Side-chain variants of a minibinder against an LppP/LprE family lipoprotein

The site on this actinomycete LppP/LprE family lipoprotein poses a mixed chemical problem. Its strands and loops place nonpolar side chains among amides, charges and exposed backbone, so a binder must cover the greasy patches without stranding polar groups that would otherwise bond to water. Every structure described here, like every change in binding, is a computational estimate and not a measurement.

Target sequence: MRFSRTLPLLASVTLVAASCGWSPPNAGPSTSNGCKTEDSPSADTVATAVQGLGSGWHETASGHTGDCRLHWVVVGTGDTALDAPVQVLFFDRNSPLGPPTPRPRPYTTVVPLGDKIATVQYQWRQGADKPCCPTGIAQVRFQIGDDGKLKALDPIPNA

Starting minibinder, 94 residues: MKEETKDKILEVKGKYVVYELTKIKDGDIEYYRAKAYLYEKDKNGKIIPKDKIEIGSQESLKEIIEMLKKVVENHIDNGDKGFLDKEDAEKVLQ

Folding the sequences together gives this model.
Amino acid sequence: MRFSRTLPLLASVTLVAASCGWSPPNAGPSTSNGCKTEDSPSADTVATAVQGLGSGWHETASGHTGDCRLHWVVVGTGDTALDAPVQVLFFDRNSPLGPPTPRPRPYTTVVPLGDKIATVQYQWRQGADKPCCPTGIAQVRFQIGDDGKLKALDPIPNA
Amino acid sequence: MKEETKDKILEVKGKYVVYELTKIKDGDIEYYRAKAYLYEKDKNGKIIPKDKIEIGSQESLKEIIEMLKKVVENHIDNGDKGFLDKEDAEKVLQ
Repeated sequence: MRFSRTLPLLASVTLVAASCGWSPPNAGPSTSNGCKTEDSPSADTVATAVQGLGSGWHETASGHTGDCRLHWVVVGTGDTALDAPVQVLFFDRNSPLGPPTPRPRPYTTVVPLGDKIATVQYQWRQGADKPCCPTGIAQVRFQIGDDGKLKALDPIPNA
Repeated sequence: MKEETKDKILEVKGKYVVYELTKIKDGDIEYYRAKAYLYEKDKNGKIIPKDKIEIGSQESLKEIIEMLKKVVENHIDNGDKGFLDKEDAEKVLQ
């Protein structure tokens, strides 16, 4: 009958479902399809955490650990510069855990390589590096500690 | 921005990673990006795409490959999954 909804749903879902592949860490807003709603942060919880960073921040990606407990959103400001600021906000299901660093950092991505661990990849400029081409790089693993707080398992660079 | 892409296999510590290099020319600036693709096998042995690791830009081919190798090596050392043996990596690259 009506469009439209049906077909174009396709545009994303119906696109032959053949789009079941991997989820890149920096793709646009991702879904929490692999996790139950009750195990995921609500839209209001995420929005409140993002608003805590100030005006102009918005989600650019999201993800979760394989056990669906540790969740994150990656946020940016819409700045297209190669060194534009990025922040990550973590959640224990629907409870905010905050960012892994007190200030945003450029060149930040998240790679979900573990069942309970999120790996944040940081890059930074050193020496005479141009904004395109940060030669510093480190991976920092994060998990929820025994005290229920976010815990870094590796040194955070330039802390 | 112009892109030029090559897919290859990188061996690190006995594991094999299919990776893609993209050369970007933006005016007078020229640099490279890299993506390493991660896979898993289902119970029937079918190789399924899982995720990817992206590396921020470097000015030279040598620099981006060395950085990718370091990143992959660290993930292997941490016991992370998604890496293939040689035979499987070659199948995926085809």

Each design is made from and compared with the working design, the best-ranked sequence at that point, which is initially the starting minibinder.

Design 1 carries N74F in binder helix 1, where Asn74 hydrogen-bonds to target Gln139. Here the edit lowers predicted binding. Phe74 lies against target Thr119, Gln139 and Arg141, but the binder shifts, and its Leu38 and Asp51 leave target Leu113 and Pro112. In this setting, the ring apparently does not repay the lost hydrogen bond and the displacement.

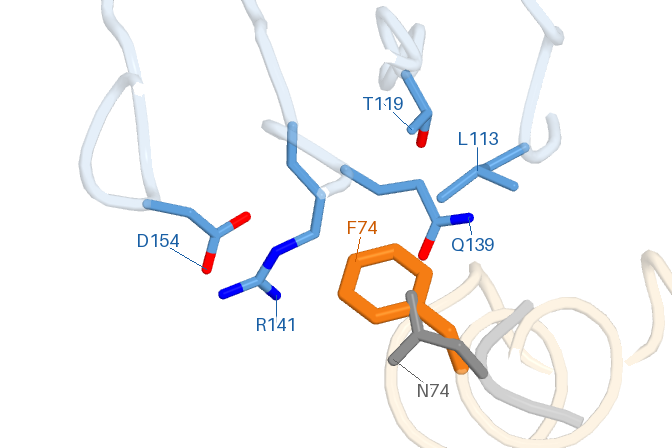
N74F with target Thr119, Gln139 and Arg141, showing the old side chain in gray, the new one in orange and target residues in blue. In every panel, a dashed line is a polar contact in that particular model; some don't hold up in repeat predictions, and the text doesn't count them.

Design 2 carries P49I/E59W. Binder Pro49, in strand 4, has no stable target contact, while loop residue Glu59 forms a salt bridge with target Lys130 and touches Cys133. Predicted affinity following these edits turns out far lower. The variant cannot be placed reliably on the target, so contacts offer no explanation, although removing the charge pair may contribute.

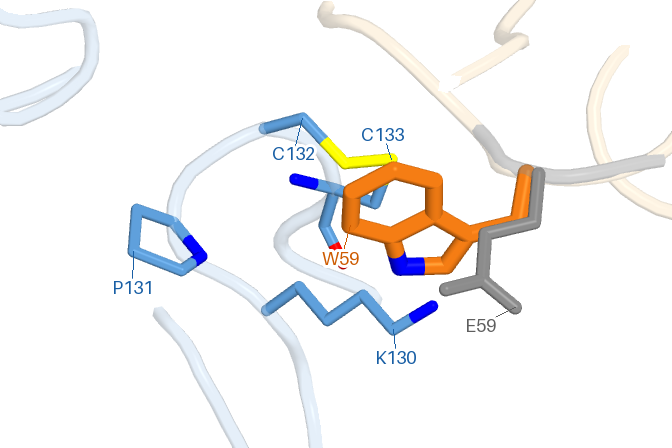
E59W, laid onto the working design's pose, with target Lys130, Cys132 and Cys133.

Design 3 carries Q58S/H75K. Binder Gln58, in strand 4, hydrogen-bonds to the backbone of target Pro134, and His75, in helix 1, rests against target Leu113 and Thr119. For modelled binding, the pair is strongly detrimental. The binder shifts, with Ser58 only grazing target Cys133 and Lys75 bonding to the backbone of target Pro112. Serine is probably too short to replace glutamine, but either edit could be responsible.

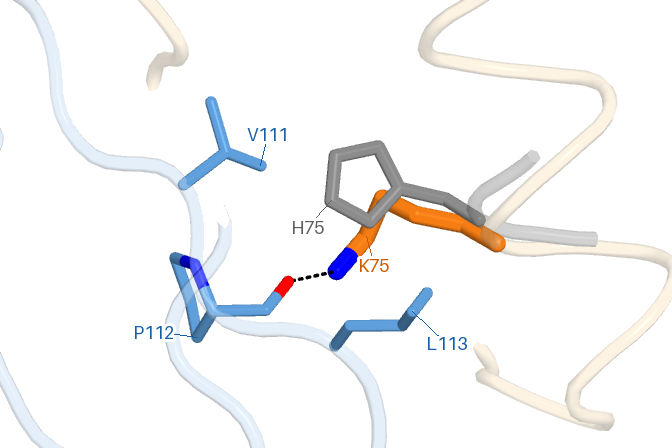
H75K with target Val111, Pro112 and Leu113.

Design 4 carries D51Y/I53V in binder strand 4, where Asp51 contacts target Pro112 and Ile53 brushes target Val111, Leu113 and Gln121. The computed verdict is a severely impaired binder. Tyr51 touches target Ser62 and Pro112 and hydrogen-bonds to Trp72, while Val53 makes only glancing contact. The binder adopts a different pose, suggesting that these new contacts come at the expense of the original fit.

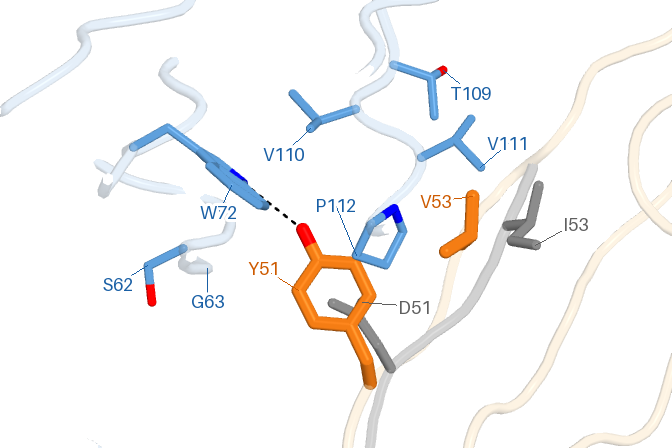
D51Y/I53V with target Ser62, Trp72, Val111 and Pro112.

Design 5 carries R33A/N78V. Binder Arg33, in strand 3, has no regular target partner, and Asn78, in helix 1, lies against target Arg141. The predictions would seem to leave affinity much lower. Ala33 stays out of contact and Val78 still meets Arg141, but the binder shifts and its Gly56 loses a backbone hydrogen bond to target Gln123. The local contacts do not explain this movement.

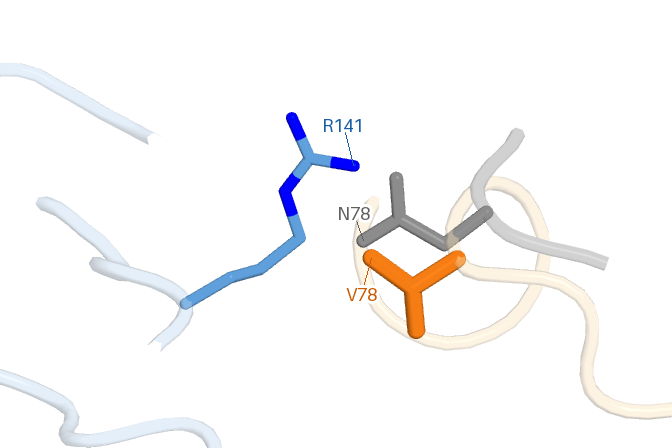
N78V with target Arg141.

Design 6 carries Q58S/N74F, replacing the binder amides that hydrogen-bond to the target's Pro134 backbone and Gln139. Here the edits sharply lower predicted binding. In a different pose, Ser58 scarcely reaches target Cys133, and Phe74 covers target Thr119, Gln139 and Arg141. Because hydrogen bonds are directional, losing both may leave the binder less well oriented.

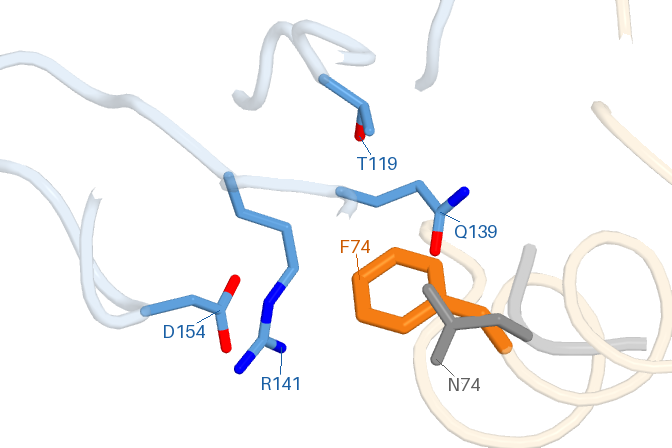
N74F with target Thr119, Gln139, Arg141 and Asp154.

Design 7 carries D51T alone, at the binder strand 4 position that contacts target Pro112. Computed affinity following the edit turns out far lower. Thr51 only skims target Ser30 and Pro112, the binder shifts, and its backbone bonds from Glu54 and Gly56 give way to one between Ile55 and target Gln121. Aspartate's shape or charge may help align this strand, which would also fit the tyrosine variant.

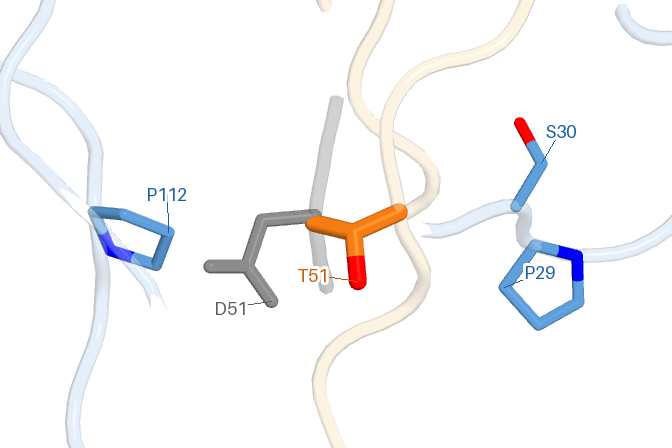
D51T with target Pro29, Ser30 and Pro112.

Design 8 carries V71H/N74L in binder helix 1, where Val71 sits against target Ile137 and Gln139 and Asn74 bonds to that same glutamine. For predicted binding, the combination is highly detrimental. The pose changes, placing His71 on target Val111 and Leu74 on target Leu113, Thr119 and Gln139. A larger, polar histidine may fit poorly in valine's place, though its effect is not isolated. The starting sequence remains the working design.

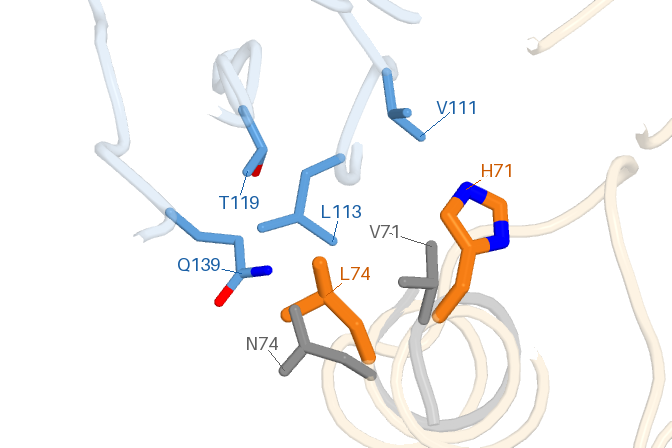
V71H/N74L with target Val111, Leu113, Thr119 and Gln139.

Design 9 carries D7Y/K52Q, in binder strands 1 and 4, where neither original residue contacts the target consistently. The predicted verdict is an improved binder. Tyr7 meets target Trp22, Gln52 meets target Ala27, and a shift brings binder Tyr37 onto target Pro24. The gain plausibly comes from extending the interface to this loop near the target's N terminus, whose tryptophan and prolines suit aromatic partners. Neither edit can be credited alone, and both enter the working design.

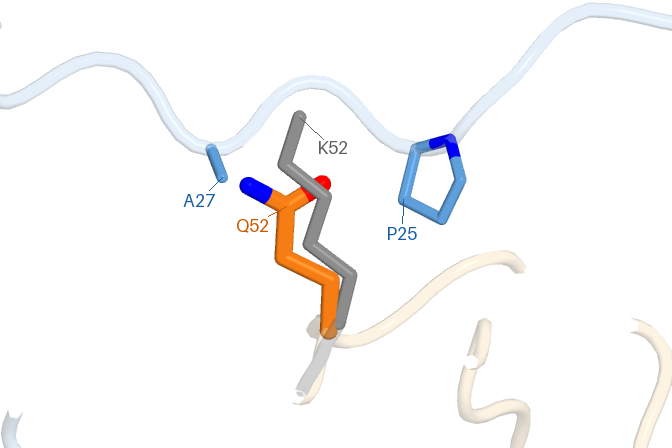
K52Q with target Pro25 and Ala27.

Design 10 carries I29L/M67K. Binder Ile29, in strand 3, lacks a lasting target contact, while Met67, in helix 1, lies across target Thr135 and Ile137. It would seem that the pair leaves modelled affinity higher. As the pose shifts, Leu29 reaches target Cys132, and Lys67 hydrogen-bonds to target Gln123 and the Pro134 backbone while still touching Ile137. Lysine probably suits this spot by combining a nonpolar stem with a hydrogen-bond donor, although leucine may share the credit. Both edits are carried forward.

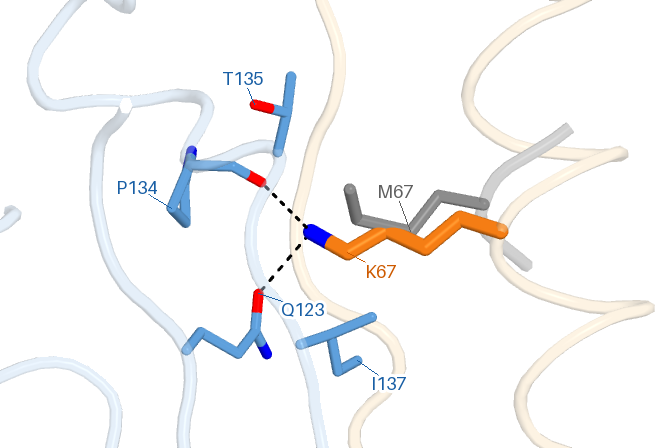
M67K with target Gln123, Pro134, Thr135 and Ile137.

Design 11 carries Y39S/K70V. Binder Tyr39, in strand 3, now rests on target Pro25 and bonds to its backbone, and Lys70, in helix 1, touches target Ile137. Here the edits greatly lower computed binding. Ser39 only brushes target Trp22, Val70 has no stable contact, and the shifted binder loses packing against target Ser23 and Asn26. Both replacements appear too short to reach the former partners.

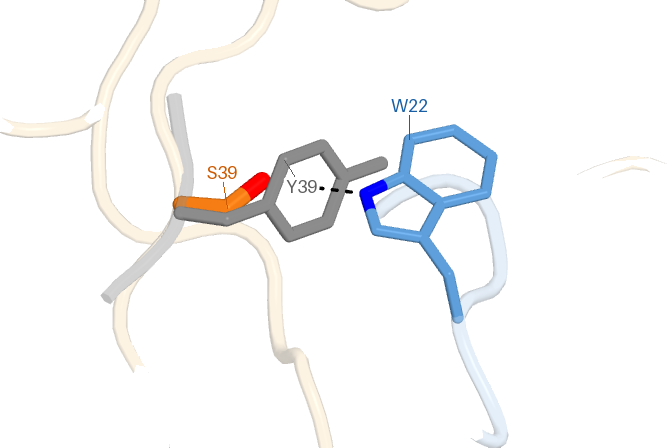
Y39S with target Trp22.

Design 12 applies N74F to the current working design, in which binder Asn74 still hydrogen-bonds to target Gln139. Predicted affinity following the edit turns out higher, and it is retained. Phe74 lies against target Gln139 and Arg141, and binder Asn78 gains a hydrogen bond to that arginine. The same edit lowers predicted binding in design 1, where the binder shifts, whereas here the pose holds. The intervening edits may anchor the binder well enough for it to benefit from an aromatic ring beside arginine.

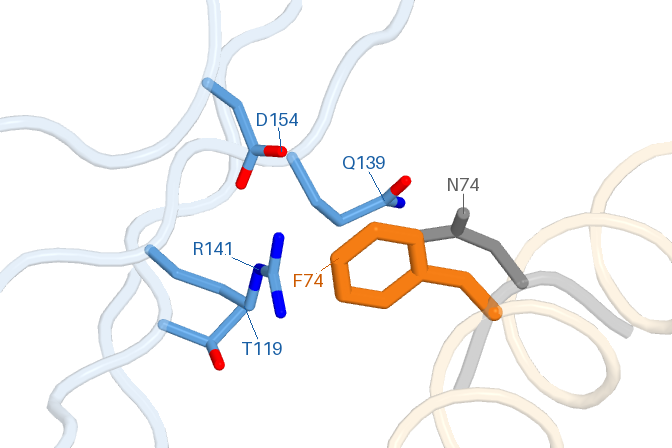
N74F with target Thr119, Gln139, Arg141 and Asp154.

Design 13 carries E54A/Q58H in binder strand 4. Glu54 touches target Thr109 and bonds through its backbone to target Gln121, while Gln58 bonds to the backbone of target Pro134. For modelled binding, the pair is detrimental. Ala54 hardly reaches Gln121, His58 settles against target Cys133, and binder Tyr39 leaves target Pro25. The missing hydrogen bonds probably contribute, but the cost cannot be divided between the edits.

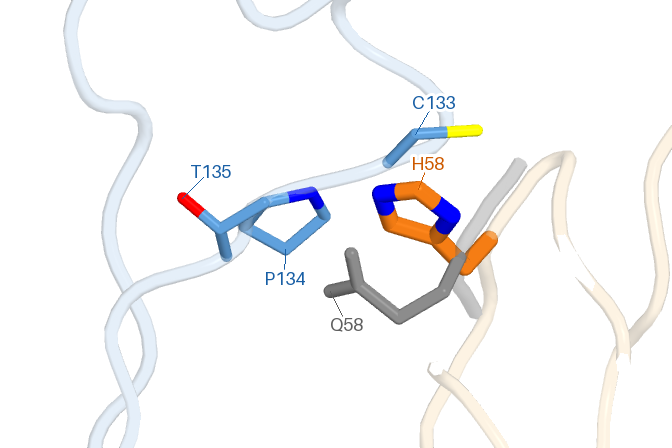
Q58H with target Cys133, Pro134 and Thr135.

Design 14 carries N78V alone, replacing the binder helix 1 asparagine that now both touches and hydrogen-bonds to target Arg141. The computed verdict is a greatly impaired binder. Val78 makes no persistent target contact, and binder Asp51 and His75 lose their packing against target Val111. A polar amide probably suits the charged arginine better than valine does, a reading that also fits design 5.

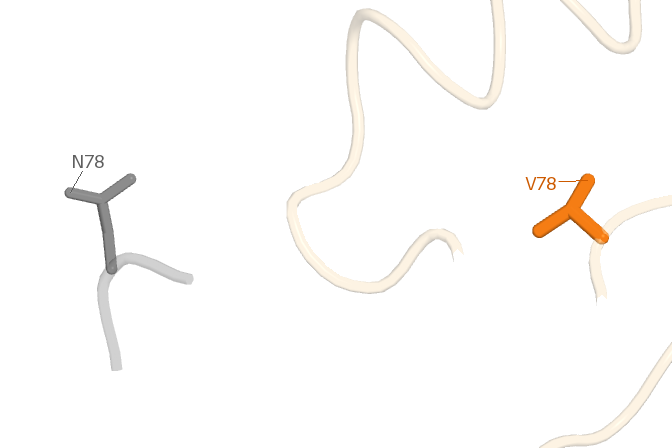
N78V, with no target residue drawn.

Design 15 carries Q58Y/E59Q, changing the binder neighbors that bond to the target's Pro134 backbone and pair with its Lys130. The edits would seem to leave predicted affinity far lower. In a shifted pose, Tyr58 bonds to target Gln123 and the Thr135 backbone, while binder Ile55 and Lys67 lose their bonds to Gln123. Gln59 touches target Cys133 but forms no salt bridge. Tyrosine may be displacing existing partners, and the lost charge may add to the cost.

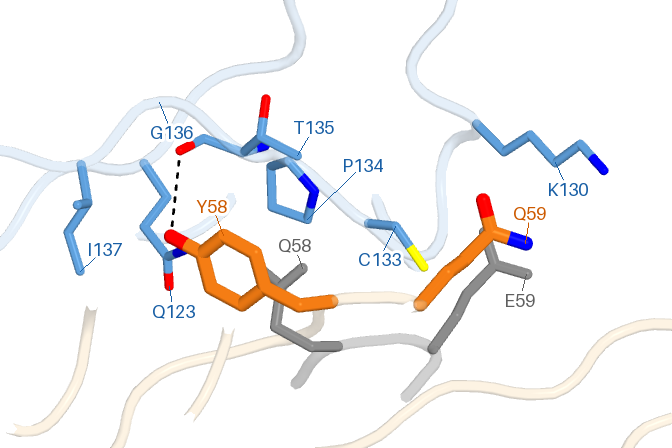
Q58Y/E59Q with target Gln123, Lys130, Cys133, Pro134 and Thr135.

Design 16 carries S57K/E59L. Binder Ser57, in strand 4, grazes target Cys132, Cys133 and Pro134, and Glu59 holds the salt bridge to target Lys130. Here the edits steeply lower predicted binding. Lys57 remains at the margin, Leu59 keeps only the contact with Cys133, and binder Ile55 and Lys67 again lose their bonds to target Gln123. Removing a negative charge and adding a positive one near Lys130 is a plausible cause.

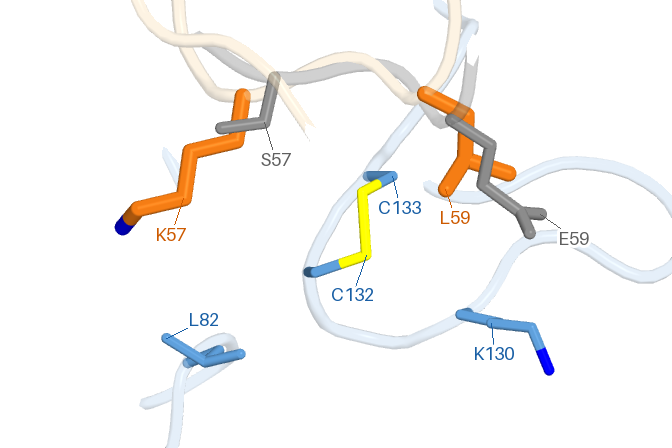
S57K/E59L with target Leu82, Lys130, Cys132 and Cys133.

Design 12 ranks highest overall. It carries D7Y/I29L/K52Q/M67K/N74F and is predicted to bind far better than the starting sequence, through a confidently modelled interface.

Final sequence: MKEETKYKILEVKGKYVVYELTKIKDGDLEYYRAKAYLYEKDKNGKIIPKDQIEIGSQESLKEIIEKLKKVVEFHIDNGDKGFLDKEDAEKVLQ

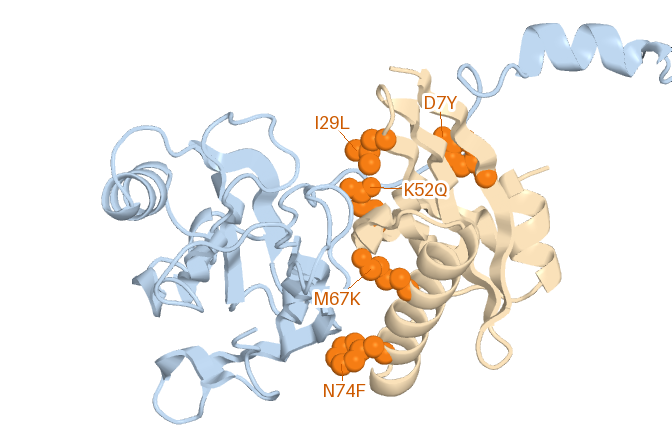
The final complex, with the target in pale blue, the binder in pale orange and side chains that differ from the start as orange spheres.

The predictions favor a binder whose strand 4 bonds through the backbone of Glu54 and Ile55 to target Gln121 and Gln123, with binder Asp51 beside target Val111 and Pro112. They favor rings against the target loop from Trp22 to Ala27, supplied by binder Tyr7, Tyr37, Tyr39 and Pro49, with Gln52 alongside. At the target loop from Lys130 to Pro134, the favored binder offers Leu29 and Tyr31 for nonpolar packing, acidic Glu59 for the salt bridge, and the long donors Gln58 and Lys67 for the target backbone. Beside target Arg141, the binder fares best with polar Asn78 and, once the other retained edits are present, aromatic Phe74.

The clearest predicted liabilities, each isolated by a single edit, are threonine at binder position 51 and valine at 78. Paired edits also argue, less directly, against replacing binder Gln58, removing the charge of Glu59, shortening Tyr39 and Lys70, or adding bulky side chains whose new contacts come with the loss of the established pose.